The target is fibrolase, a snake venom metalloproteinase from Macrovipera lebetinus.

Target sequence: ERFAPRYIELVIVADHSVATKYNDNVTAILSWVHQLVNNIILFYRDLNVHFTLSAVEVWSNGDLINVQPEATVTLNLFGEWRERDLLNRRMHDNAQLLNNVALDDNTIGLAYDEGMCDPKYSVGIVKDHSAINRMVAATMAHEIGHNLGMNHDGSQCNCGGNGCVMSAVLMQQHSYQFSDCSKDEYQRYLTNHNPQCILNQP

Starting binder: MLEVFDDDDGGDVTAAVFRFEDDGGVRELGVFTGRNLRDLSRRVQRRIRREDPRAHVLVVYVHTPDASPEYAAELARELAPLYREFLRRQRQ

The predicted pose of the binder on its target:
């Protein structure tokens, strides 16, 4: 076992644009979100990272942050909100915003590098960009990967014939896997930073 | 000290709280509604604190202009089978 187990308590926030996309059908949104989590769990199995879903928040009555087309602005506002609001009412390690806004430059996700466990920076934003759940899940896994110190894969990186989670370009694949490059970068991140909130256990 | 969590986001918040059982079942711990998110959070946290610290608890927060006891009850009924299926898939 190359990696010692790590445990991420995740929160997913569906913003108002997602609520609108699903016609305020909270059950449908939650079903979609749970499928995302199931896929993320599968993608992270090789890294021995275990996820639990701590909370889901649905903004049916309007956004709680000023979601904007500029992804970096929206990410910053979400991180600020997470630190001052969500983290004070529900303990968790990482939060991901699911949105349906056309972000600039066809961006489908953004996250802070090496942010895991930080009150403001342990966040990402992910567009609900596909009707294929595993593709949106791969995007979310990708953003969490940035939070865990992984960079984009280069052409030399090997994913065993599957889609590469940390590829800069998302392609439809039957499955997604972390590359040898991603595994090396994650190991280096654990060695250099050893984020304490995901070590867990009692 | 001044902590402002926006006094009014245009509506109520409903928090549905579920406990995942070791045997694969899902138990509804409660459904809470309120306009004061800080007070709602305290009530939710107090309920969760009664549980075994090792229990997996999921909280669903819904911000809606029309949160009512009827909405809260219906939401809880619709969510229970969804969470049973979610838990089943995690065990595979």
């Amino acid at each position: 076992e190359r990696f010692a187990p790590r445990y991420i308590e995740l929160v997913i926030v569906a913003d108002h644009s997602v609520a609108t996309k699903y016609n305020d059908n909270v059950t449908a949104i939650l079903s979609w979100v749970h499928q995302l989590v199931n896929n993320i769990i599968l993608f992270y199995r090789d890294l021995n990272v275990h996820f639990t879903l701590s909370a889901v928040e649905v903004w049916s009555n309007g956004d709680l942050i000023n979601v904007q087309p500029e992804a970096t602005v929206t990410l910053n506002l979400f991180g600020e909100w997470r630190e001052r609001d969500l983290l004070n009412r529900r303990m968790h390690d990482n939060a991901q915003l699911l949105n349906n806004v056309a972000l600039d430059d066809n961006t489908i996700g953004l996250a802070y590098d090496e942010g895991m466990c930080d009150p403001k920076y342990s966040v990402g934003i992910v567009k609900d960009h596909s009707a294929i759940n595993r593709m949106v899940a791969a995007t979310m896994a990708h953003e969490i990967g940035h939070n865990l110190g992984m960079n984009h894969d280069g052409s030399q990186c090997n994913c065993g014939g599957n889609g590469c989670v940390m590829s800069a370009v998302l392609m439809q694949q039957h499955s997604y896997q972390f590359s040898d490059c991603s595994k090396d970068e994650y190991q280096r991140y654990l060695t250099n930073h050893n984020p304490q909130c995901i070590l867990n256990q009692p | 000290m001044l902590e402002v969590f926006d006094d009014d986001d245009g509506g109520d918040v409903t928090a549905a709280v579920f406990r995942f059982e070791d045997d694969g079942g899902v138990r509804e711990l409660g459904v809470f509604t309120g306009r004061n998110l800080r007070d709602l959070s305290r009530r939710v946290q107090r309920r969760i604190r009664r549980e075994d610290p090792r229990a997996h608890v999921l909280v669903v927060y819904v911000h809606t202009p029309d949160a009512s006891p009827e909405y809260a009850a219906e939401l809880a009924r619709e969510l229970a089978p969804l969470y049973r299926e979610f838990l089943r898939r995690q065990r595979q």

All structures and binding effects here come from computation, not experiment.

## Variant 1

What follows from mutating binder D to Y at position 9, G to T at 11, V to W at 59 and Y to K at 83?

Predicted binding is far weaker, and the starting design remains the incumbent, the best so far. Binder V59 pairs its backbone with target S54 and V56 and lies against R90. Tryptophan may be too bulky there, but with four mutations and no reliably modelled complex, the cause is uncertain.

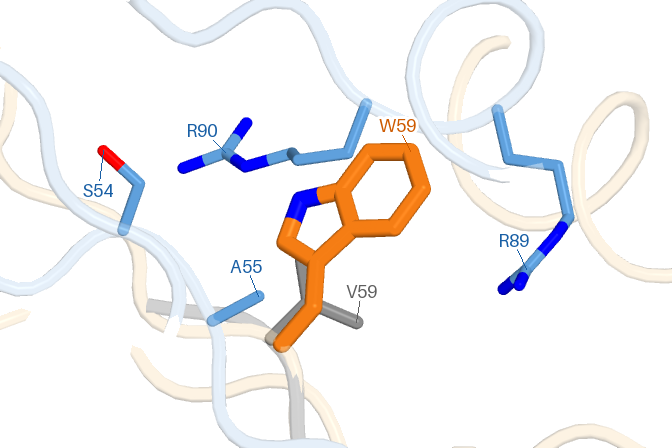
V to W at position 59 beside target S54, A55, R89 and R90, with the old side chain gray, the new orange and target residues blue. Dashes in these pictures mark polar contacts in a single prediction; the text goes by what most predictions agree on, which may be fewer bonds.

## Variant 2

How does the binder fare with H to Q at position 56 and F to Y at 86?

It ranks about the same, so the incumbent stays. Binder Q56 still touches target T52 but loses histidine's hydrogen bond to the L53 backbone. In the binder's second helix, Y86 meets target H34, V37 and N38 as phenylalanine does, suggesting the hydroxyl adds little.

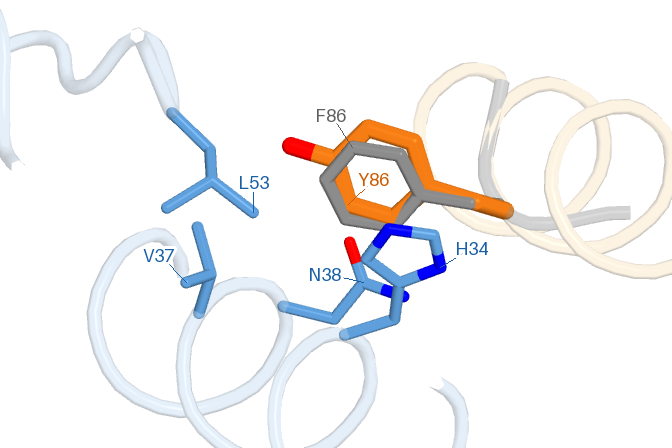
F to Y at position 86, with target H34, V37, N38 and L53.

## Variant 3

What do L to F at position 58 and V to D at 59 do?

They give a far poorer predicted binder, which is discarded. Both positions lie in the binder strand that pairs with the target, where L58 contacts target L53, S54 and A55. No dependable binding arrangement emerges. Phenylalanine might crowd the junction, or aspartate, a poor strand former, might disrupt the pairing.

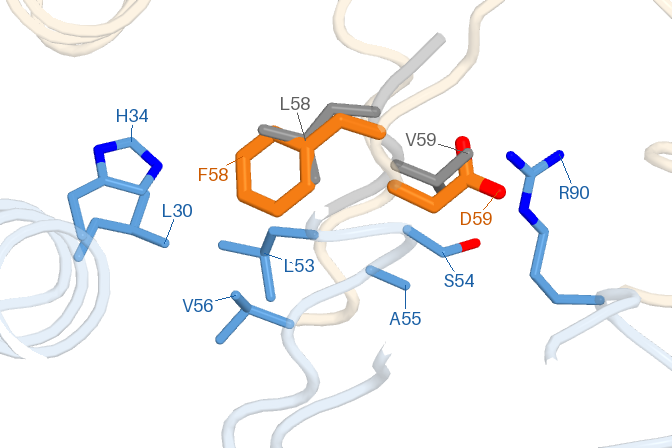
L to F at position 58 and V to D at 59, with target L30, H34, L53 to V56 and R90.

## Variant 4

What happens with S to A at position 41 and F to Q at 86?

Predicted binding is stronger, making this the incumbent. Binder A41, in the first helix, keeps serine's contact with target R89, while binder Q86 trades target H34, V37 and N38 for I41. Binder E74 replaces E78 in hydrogen bonding to target T27. Alanine may steady its helix, but neither mutation is tested alone.

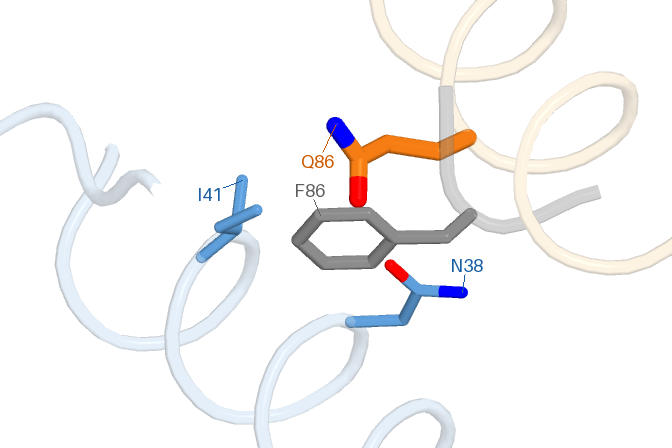
F to Q at position 86 near target N38 and I41, with the old binder overlaid on the new pose.

## Variant 5

How does the binder respond to V to D at position 26, G to I at 30, H to P at 63 and L to V at 82?

It ranks better, and all four mutations carry forward. Binder positions 26 and 30 make no lasting target contact. Binder P63 still rests against target E57 and W59, but loses histidine's hydrogen bond to E57 and some backbone pairing. Binder V82 touches target L30 and S31 instead of S31, H34 and N38. Elsewhere, binder Q45 gains a hydrogen bond to target R90. These mixed changes single out no cause.

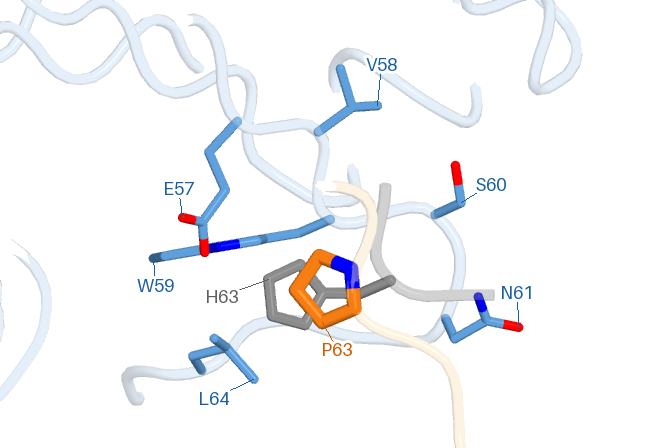
H to P at position 63, with target E57 to N61 and L64.

## Variant 6

What comes of L to P at position 37 and Q to H at 90?

Predicted binding is essentially unchanged, and neither is kept. Binder P37 contacts target R89 just as leucine does. Binder position 90 only grazes the target, at N38 and I41 before and I41 and F51 after, which may explain the indifference.

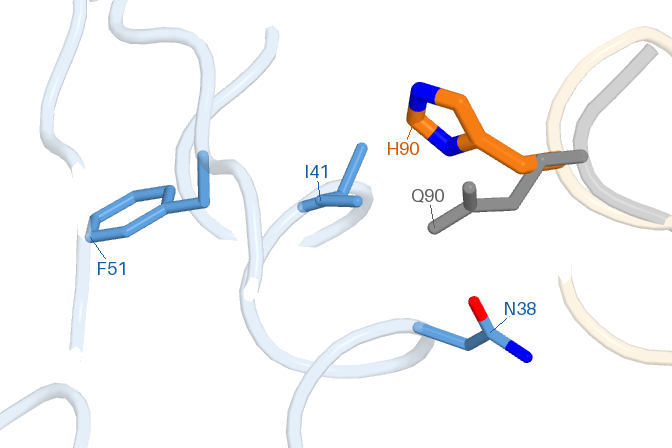
Q to H at position 90, with target N38, I41 and F51.

## Variant 7

Where do P to L at position 63 and Q to H at 86 leave the design?

It ranks about level with the incumbent, which stays. Leucine has the backbone NH that proline lacks, and binder L63 pairs with target V58, S60 and N61. Binder H86 preserves glutamine's contact with target H34 and hydrogen bond to N38. Losses elsewhere, including binder Q45's bond to target R90, may offset the added pairing.

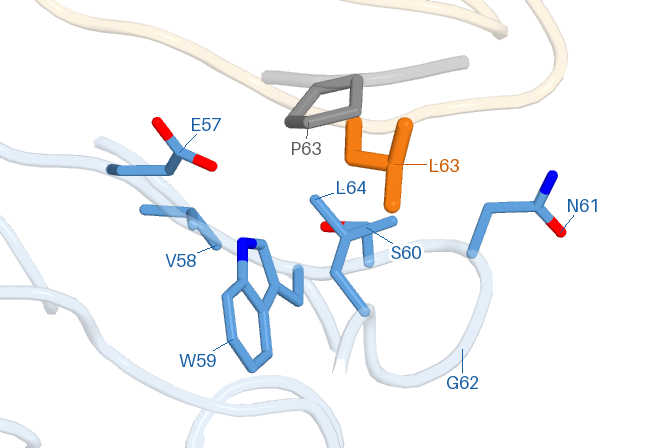
P to L at position 63, with target E57 to G62 and L64.

## Variant 8

What is the effect of L to E at position 37, V to Y at 59, E to T at 78 and V to Y at 82?

The set is predicted to destabilize the complex greatly and is dropped. The binder shifts: its E37 loses target R89, and its Y59 pairs with target V56 but no longer S54. Binder T78 and Y82 still reach the target helix, at T27 and around H34 respectively. Bulk at 59 is again a plausible but unproven cause.

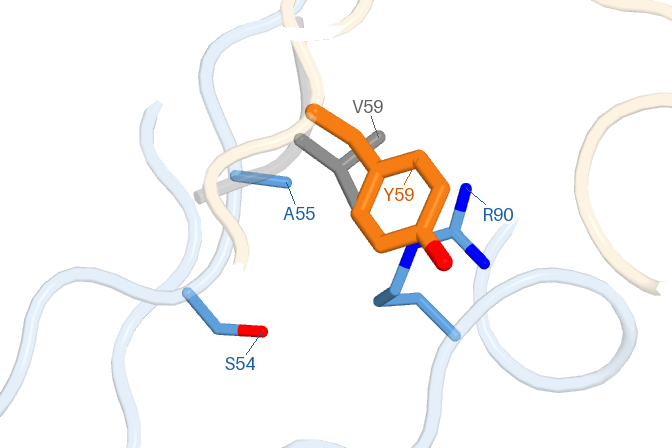
V to Y at position 59, with target S54, A55 and R90.

## Variant 9

How do R to N at position 38 and Q to F at 86 compare with the incumbent?

Predicted binding is similar, so neither is adopted. Binder position 38 moves its contact from target N88 to R89. Binder F86 gives up a hydrogen bond to target N38 for broader packing across H34, V37, N38 and L53, possibly an even exchange.

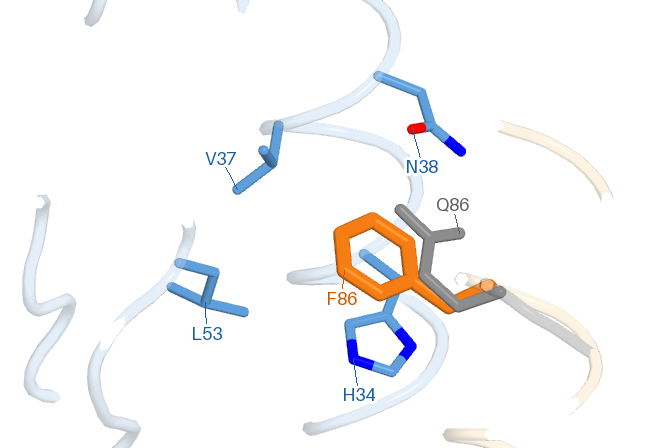
Q to F at position 86, with target H34, V37, N38 and L53.

## Variant 10

What if Q to F at position 86 comes with T to V at 14?

This variant ranks far worse and is set aside, with no trustworthy placement on the target. Binder T14 has no persistent target contact, so the contacts do not explain the result. Since variant 9 tolerates F86, suspicion falls on V14 or the combination, perhaps acting through the binder's fold.

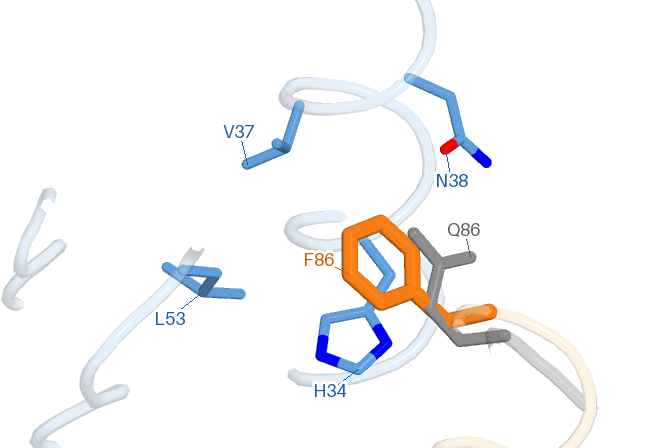
Q to F at position 86, beside target H34, V37, N38 and L53.

## Variant 11

What results from Y to F at position 61 and R to Q at 89?

This is a better predicted binder and becomes the incumbent. Binder F61 loses tyrosine's hydrogen bond to the target R89 backbone, but keeps its strand pairing and adds target L86 to its contacts with A55, E57, R89 and R90. A less polar ring may suit that niche. Binder Q89 hydrogen bonds to target N38, where arginine makes no stable contact, so either mutation could contribute.

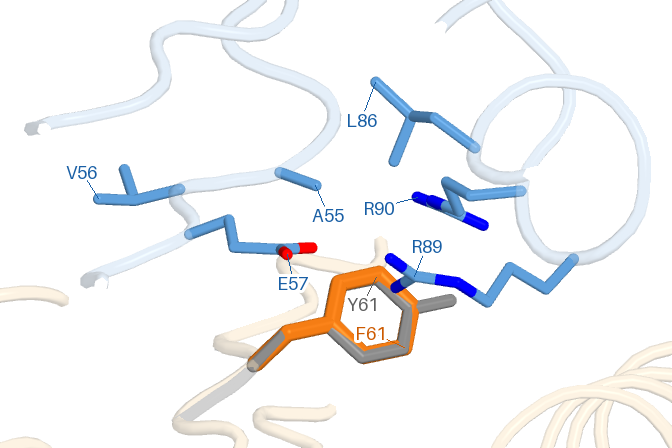
Y to F at position 61, with target A55, V56, E57, L86, R89 and R90.

## Variant 12

How do V to W at position 57, L to F at 75, L to R at 79 and Q to K at 90 play out?

Predicted binding is much weaker, with no convincing complex, and the incumbent holds. Binder L75 and L79 cover target V26, and L79 also reaches T27 and L30. Arginine may put a charge on this largely nonpolar patch, though tryptophan could also disturb binder position 57's backbone bond to target R90.

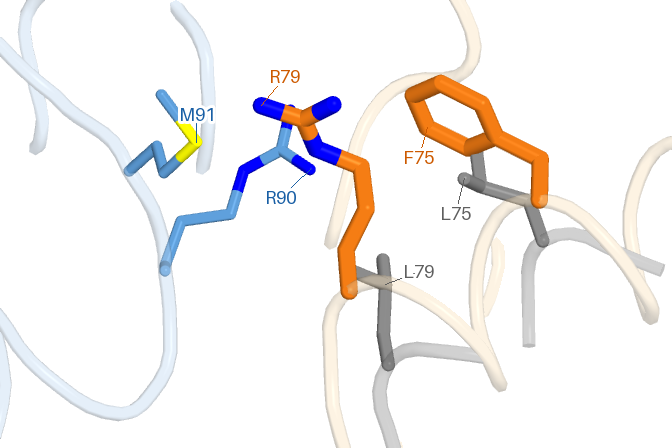
L to R at position 79 and L to F at 75 near target R90 and M91, with the old binder overlaid on the new pose.

## Variant 13

What about N to I at position 36 and R to P at 38?

The ranking hardly moves, and the incumbent is retained. Binder position 36, previously out of contact, brushes target D85 and R89. Binder P38 keeps target N88 and adds D85, but losses such as binder L37's contact with target R89 may cancel these gains.

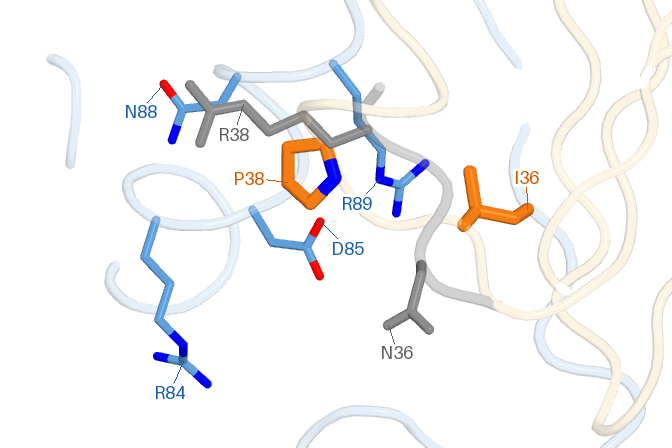
R to P at position 38 and N to I at 36, with target R84, D85, N88 and R89.

## Variant 14

What happens with F to Y at position 61 and Q to F at 86?

The pair is predicted to destabilize the complex and is rejected. Binder Y61 regains its bond to the target R89 backbone but loses L86, while binder F86 again swaps hydrogen bonding for packing. Given the level result of variant 9, this suggests, without isolating it, a preference for phenylalanine at 61.

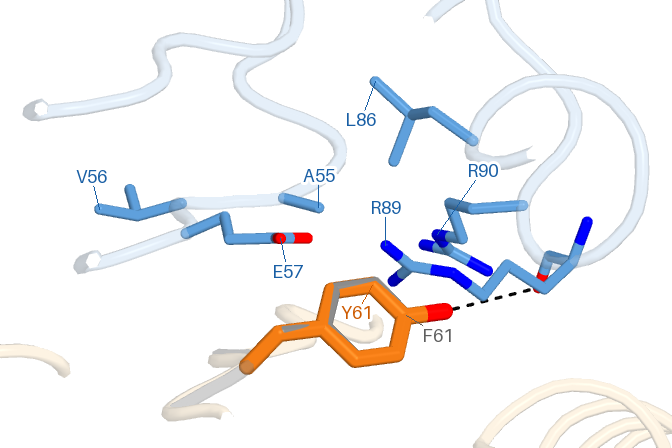
F to Y at position 61, with target A55, V56, E57, L86, R89 and R90.

## The final design

Variant 11 is the best overall, with far stronger predicted binding than the start: MLEVFDDDDGGDVTAAVFRFEDDGGDRELIVFTGRNLRDLARRVQRRIRREDPRAHVLVVFVPTPDASPEYAAELARELAPVYREQLRQQRQ

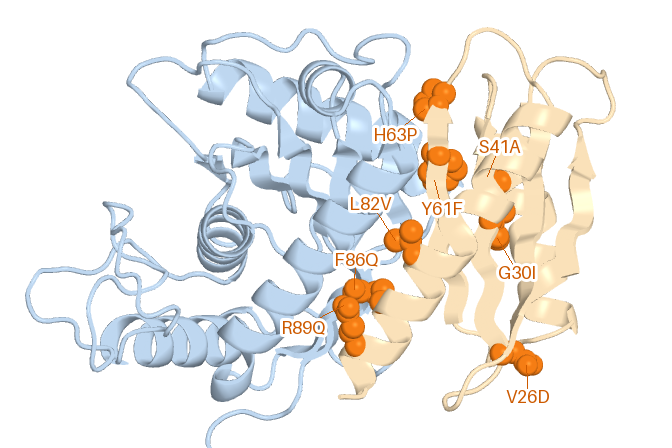
The final complex, with the target pale blue, the binder pale orange and side chains that differ from the start as orange spheres.

The predictions favor a binder strand whose positions 59 and 61 pair with the backbone of target S54, V56 and V58. Compact valine appears to suit 59, alongside leucine at 58 and a nonpolar ring at 61 reaching target L86. Binder position 63 tolerates proline or leucine.

On one flank, the binder's aliphatic L75, L79 and V82 cover the target helix around V26 and L30. Its polar Q86 and Q89 hydrogen bond to target N38, although 86 also accepts rings in some variants. On the other, binder R42 and Q45 donate hydrogen bonds to the backbone of target N88 and R89.

The predictions argue against bulky or charged residues at binder position 59, extra bulk at 57 and 58, and charge at 79, though each warning rests on variants carrying several mutations.